# Fitting a nanobody to a Kairosalinivirus tail assembly chaperone

This site on the Kairosalinivirus tail assembly chaperone mixes greasy helical surface with exposed loop backbone and many acidic side chains. A binder has to cover the nonpolar patches while replacing the hydrogen bonds that nearby polar groups would otherwise make with water. All structures and binding effects here are computed, not measured, and may be mistaken.

The target sequence, possibly a single domain of the protein: MADYEIQGYEFNLVPRTKANIDSVQSIIEDNEEKRRKMIQFVQDLAEDKDDPTDLDTDEAEAKAKEELGYAEVMNQWELRRAIFKEALSGPTDQLDMEQVTWDQLEEVRTDFLPPSMRYLDVLDAS

The starting nanobody: EVQLVESGGGLVQAGGSLRLSCVASGITSSIVFLAWYRQPPGNERDWVATILDGKIFYADSVKGRFTVSRDNAKNTLYLQMNSLEPEDTATYYCWDQRNKIWGQGTLVTVSS

Co-folded model of the target and the binder:
């Protein structure tokens, strides 16, 4: 019996071997490192302002990407979709990812990762 | 869709305290960039405080009296207002800088 049925397709969690857990964890850790560096860069720019909301956030992030040498920091949906695709065995390329719900993404993430590795630091990304 | 809902406003005497809440939902940005503004009656909105992830900035007029904090589990930004003065009377708004979204505001009235 498959672990999940989504949009008519069957999926299983990949085996929770060290290699597979490390692969998913590296997605999270790489994104968090990029995010923390980008936040620090934007915070440094904001300190030069009398009112931090005068900072053009699109311009600041573009400058950060140029200076730090990476293209994108994934938002919370993108990160969870990346984890979802990595943690599942099955035809994820057949899914309409726009119709995969937040709850479905979260179920796979929490079913796959050990509790100590489930932390993601956000206010809300429902 | 991003939504911001403020609460906690009310009538308070000078010298008193209030704690405002801003419940945020639908924020998908990689950076948390939220602010408190206030609009005194008949005046423009004034910046009060900003949180940029772990760093907090305050307007000079509120430093030492107002404190920003957040509770990620409740998706809530707080503004603790102490030593309130009649000049603090305003509608207080939460602002999401990335998404350019205002909350509907919560009225604070400080009586002398």

Numbering runs sequentially along each chain, not by an antibody scheme. Each variant is built on the best design so far, the incumbent, and compared with it.

## The charged contacts

Lys55His alters a CDR2 lysine that lies against target Gln43 and Glu47 and forms a salt bridge with the latter. The substitution is expected to weaken the complex. No reliable pose emerges, but histidine, shorter and mostly uncharged, is probably a poor partner for the glutamate.

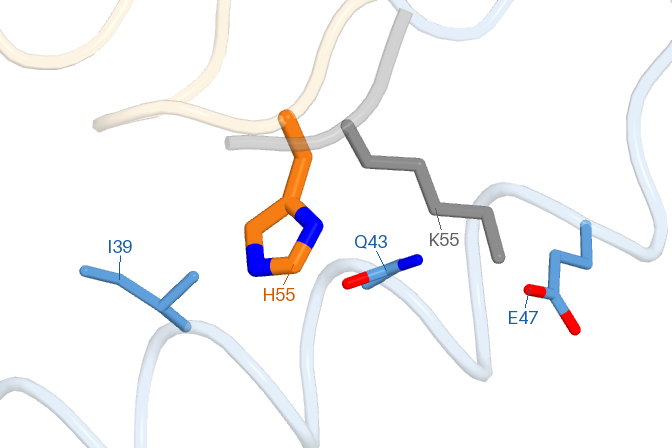
Lys55His beside target Ile39, Gln43 and Glu47, with the old side chain gray, the new one orange and target residues blue. Here and below, any dashes link polar atoms that lie close in one sampled model; only those that persist from model to model count as bonds in the text.

In CDR3, Arg98Leu replaces an arginine that rests on target Thr57 and pairs with target Asp58 and Glu61. The predicted outcome is essentially no change in binding. Leucine loses the salt bridges but keeps the threonine contact, which binder Gln97 now shares. Perhaps solvent exposure makes these ion pairs worth little. Arg98 stays.

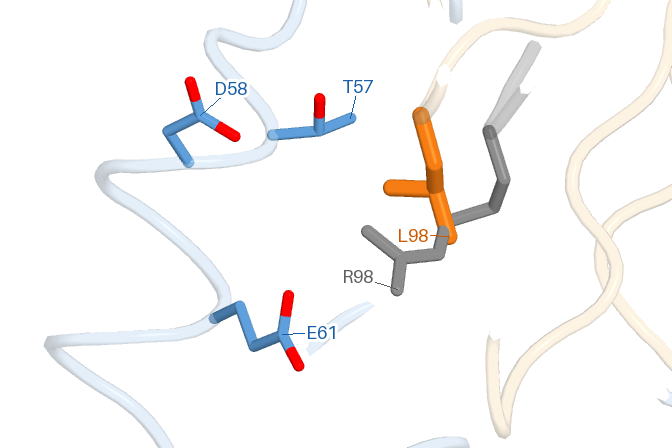
Arg98Leu with target Thr57, Asp58 and Glu61.

## The hydrophobic face

Phe57Val shrinks a CDR2 side chain that covers target Ala46, Glu47 and Pro52. Modelled binding seems weaker than the incumbent's. The variant cannot be placed with confidence; valine is presumably too short to span the helix and the proline.

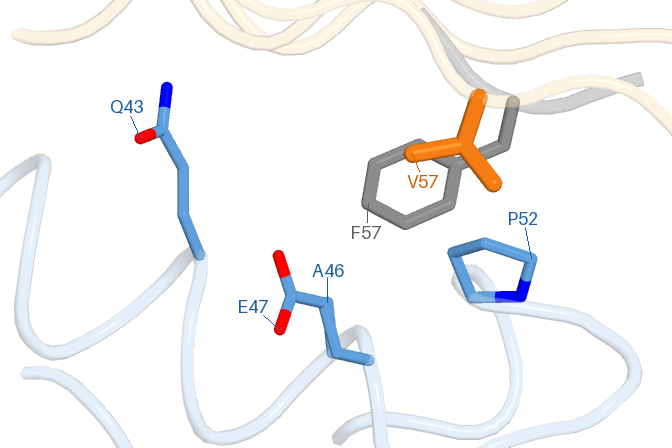
Phe57Val with target Gln43, Ala46, Glu47 and Pro52.

Binder Leu52 sits on target Val42 and Gln43, and its backbone hydrogen-bonds to the glutamine. For Leu52Phe, the predicted binding verdict is unfavorable. There is no trustworthy pose to inspect, though a rigid ring may be too bulky this close to the helix.

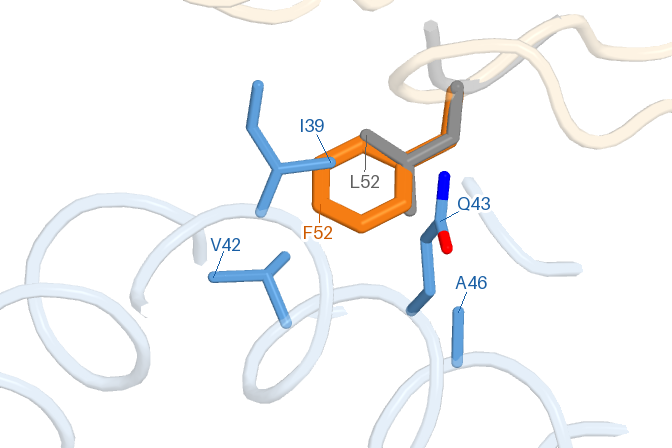
Leu52Phe, laid onto the earlier design's pose, with target Ile39, Val42, Gln43 and Ala46.

Phe57Tyr adds a hydroxyl to the ring over target Ala46, Glu47 and Pro52. It is expected to leave the complex about as stable as before. Tyrosine retains only the proline contact, and binder Lys55 stops packing against Glu47. The ring on the proline may suffice in this setting, but phenylalanine is kept.

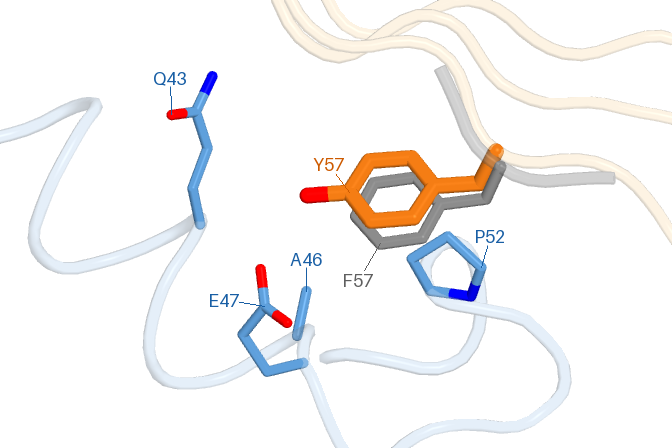
Phe57Tyr with target Gln43, Ala46, Glu47 and Pro52.

Phe33Asp puts a carboxylate in place of the CDR1 ring lying on target Pro52 and Thr53. The computed result is a decline in binding, with no dependable pose. Aspartate likely gives up nonpolar packing while bringing negative charge toward an already acidic stretch of the target.

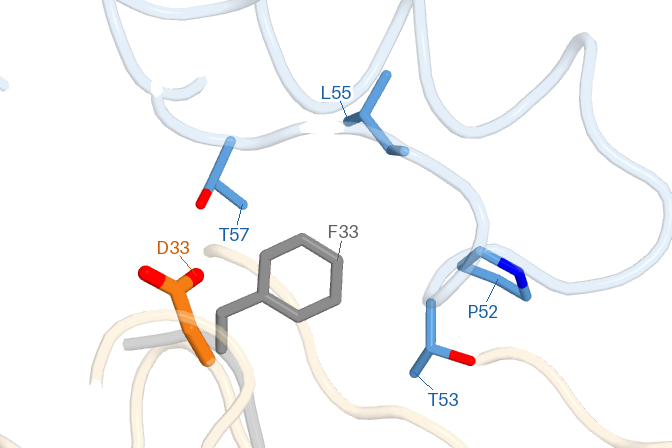
Phe33Asp, laid onto the earlier design's pose, with target Pro52, Thr53, Leu55 and Thr57.

## Where CDR1 and CDR2 meet the helix and tail

Gly26Tyr adds a large side chain where the binder's backbone hydrogen-bonds to Asp124 in the target's C-terminal tail. Predicted binding is about level with the incumbent's. The tyrosine finds no lasting partner, and the framework loses some tail contacts while CDR1 gains others elsewhere. This edge appears tolerant, and Gly26 remains.

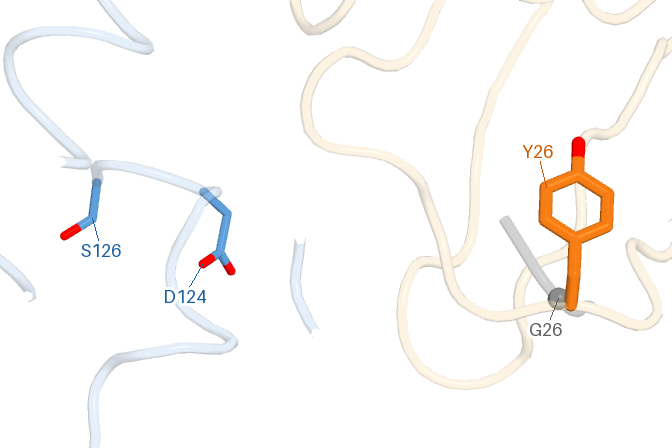
Gly26Tyr with target Asp124 and Ser126.

Leu52Gly removes the side chain that rests on target Val42 and Gln43. Here the computed verdict is unfavorable, and no convincing pose is found. Glycine probably leaves a gap and loosens the loop. Together with the phenylalanine result, this suggests that the position needs a medium-sized hydrophobe.

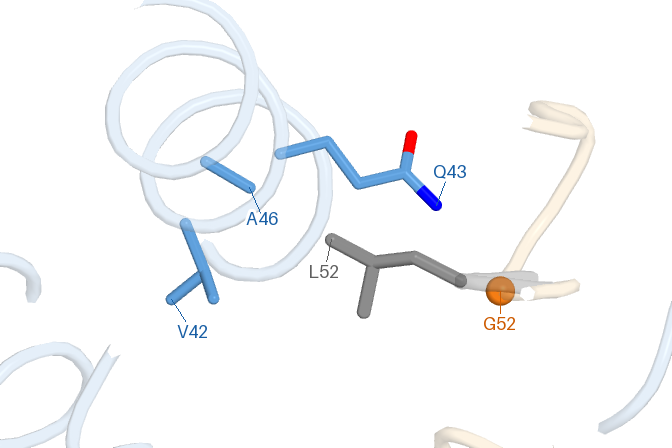
Leu52Gly with target Val42, Gln43 and Ala46.

Asp53Asn neutralizes a CDR2 residue that forms a salt bridge with target Arg35 and touches target Ile39. It is expected to strengthen the complex greatly, and the variant becomes the incumbent. Asparagine gives up the salt bridge, keeps Ile39 and reaches target Ala125. Binder Thr28 gains a backbone hydrogen bond to target Gln76 and contact with target Trp102, and binder Val32 meets target Val122, although a few other contacts lapse. Plausibly, a negative charge near the tail's Asp124 costs more than the arginine repays.

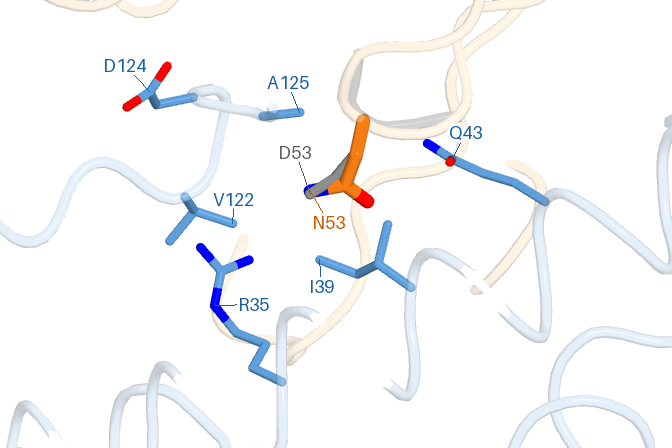
Asp53Asn with target Arg35, Ile39, Gln43, Val122, Asp124 and Ala125.

Ser29Ile enlarges a CDR1 residue that only grazes target Asn75, Gln76 and Val122. The predicted outcome is a steep decline in binding, without a credible pose. The serine's faint contacts do not explain so large a loss; a branched side chain may crowd the site or distort the loop.

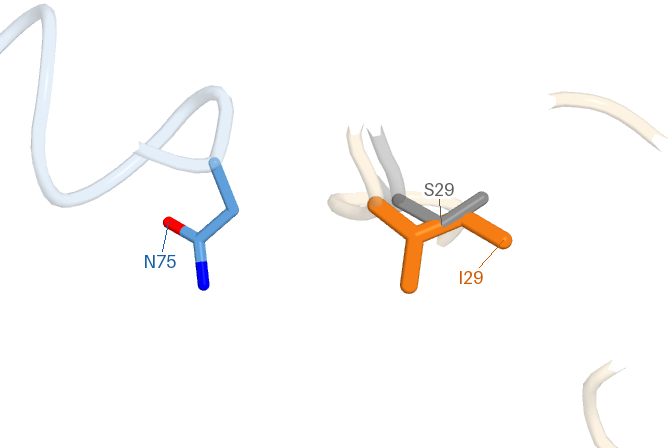
Ser29Ile beside target Asn75.

Next door, Ser30Asn changes a residue that leans on target Arg35 and hydrogen-bonds to it through the backbone. Modelled binding seems stronger than the incumbent's, so Asn30 is carried forward along with Asn53. The asparagine hydrogen-bonds to target Arg35 and to the backbone of target Val73 and Met74, and packs against target Arg35, Met38 and Asn75. Binder Thr28 trades its Gln76 and Trp102 contacts for a hydrogen bond to target Asn75. The longer amide probably helps by tying the target's helix and loop to the same binder residue.

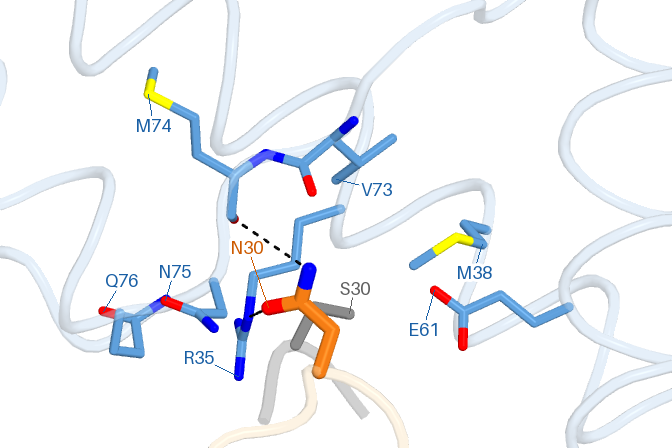
Ser30Asn with target Arg35, Met38, Glu61, Val73, Met74, Asn75 and Gln76.

## Along the CDR2 hairpin

Phe57Val now goes into the incumbent carrying both asparagines, where the ring still covers target Ala46, Glu47 and Pro52. The predicted verdict is unfavorable. This time there is a pose to read, and valine makes no sustained target contact in it, supporting the idea that it lacks the reach.

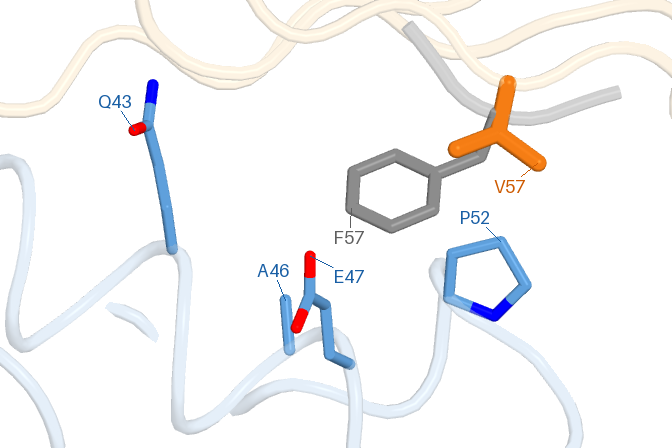
Phe57Val in the Asn30 and Asn53 background, with target Gln43, Ala46, Glu47 and Pro52.

Gly54Arg introduces a long cation at a position that just brushes target Gln43. It is expected to weaken the complex. The arginine does form salt bridges with target Asp121 and Asp124 and a hydrogen bond with target Ser126. However, hydrogen bonds disappear between binder Asn30 and target Val73, binder Asn53 and target Gln43, and binder Gln97 and target Leu55. Engaging the tail, or losing glycine's flexibility, may pull the binder slightly out of register.

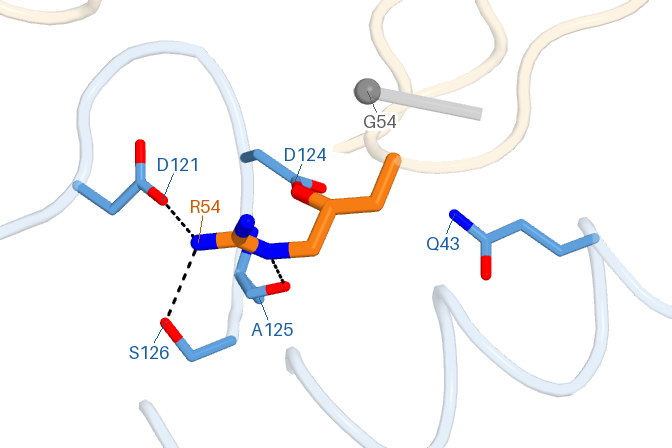
Gly54Arg with target Gln43, Asp121, Asp124, Ala125 and Ser126.

Phe57Tyr is also made in this background, modifying the ring on target Ala46, Glu47 and Pro52. The computed outcome is a large drop in binding. Tyrosine again holds only the proline, and binder Trp47 lets go of target Thr53. These contacts hardly explain why the same substitution was neutral earlier; tolerance for the hydroxyl evidently depends on the rest of the design.

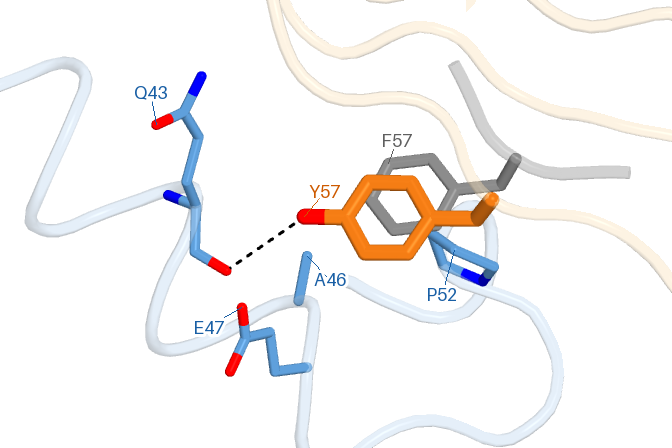
Phe57Tyr in the Asn30 and Asn53 background, with target Gln43, Ala46, Glu47 and Pro52.

Asn53Pro replaces a residue that touches target Ile39 and makes a backbone hydrogen bond to target Gln43. Predicted binding is far below the incumbent's, and the pose is unresolved. Proline lacks a backbone NH and restricts the turn, so being uncharged is apparently not enough here.

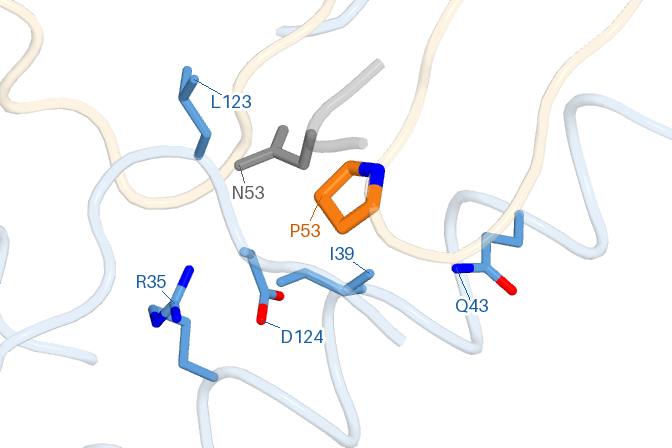
Asn53Pro with target Arg35, Ile39, Gln43, Leu123 and Asp124.

## CDR3 and the target's Thr53 to Thr57 stretch

Gln97Asn shortens a CDR3 residue that lies on target Thr53 and hydrogen-bonds to the backbone of target Thr53 and Leu55. The predicted verdict is favorable, and the substitution is kept. Asparagine preserves the packing and the Leu55 bond, exchanging the Thr53 bond for one to target Thr57. Binder Phe33 gains contact with target Thr53, while binder Asn53 loses its bond to target Gln43. The shorter amide may simply fit this stretch more snugly.

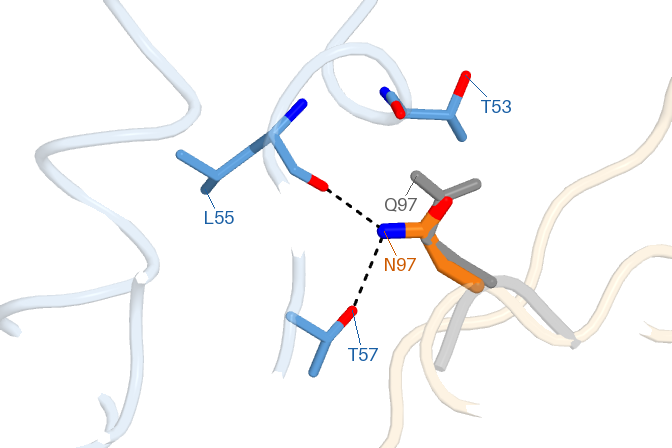
Gln97Asn with target Thr53, Leu55 and Thr57.

## The assembled interface

The best design is Ser30Asn + Asp53Asn + Gln97Asn. It has a confidently modelled interface and is predicted to bind far better than the starting nanobody.

Its sequence: EVQLVESGGGLVQAGGSLRLSCVASGITSNIVFLAWYRQPPGNERDWVATILNGKIFYADSVKGRFTVSRDNAKNTLYLQMNSLEPEDTATYYCWDNRNKIWGQGTLVTVSS

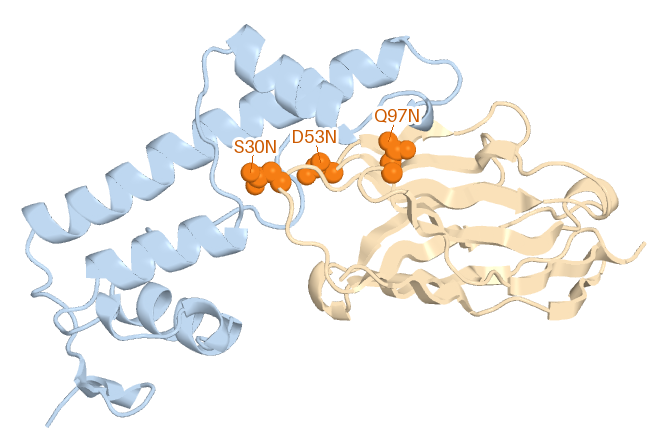
The whole final complex, with the target pale blue, the binder pale orange and the side chains that differ from the start as orange spheres.

The predictions favor a well-fitted hydrophobic face: binder Phe33 and Phe57 around target Pro52, and binder Leu52 on target Val42 and Gln43. Binder Ile31, Tyr37 and Trp47 also line the interface, though their contributions are untested. Around this face, the models prefer short neutral amides at binder position 30, against target Arg35 and the Met74 backbone; at 53, beside target Ile39; and at 97, against target Leu55 and Thr57.

Charge appears to matter selectively. Binder Lys55 is worth keeping opposite target Glu47, whereas binder Arg98 can give way to leucine at little predicted cost. On the binder, the predictions argue against aspartate at 33 or 53, proline at 53, bulky replacements for Ser29 or Gly54, a much larger or smaller residue at 52, and valine or, in the improved background, tyrosine at 57.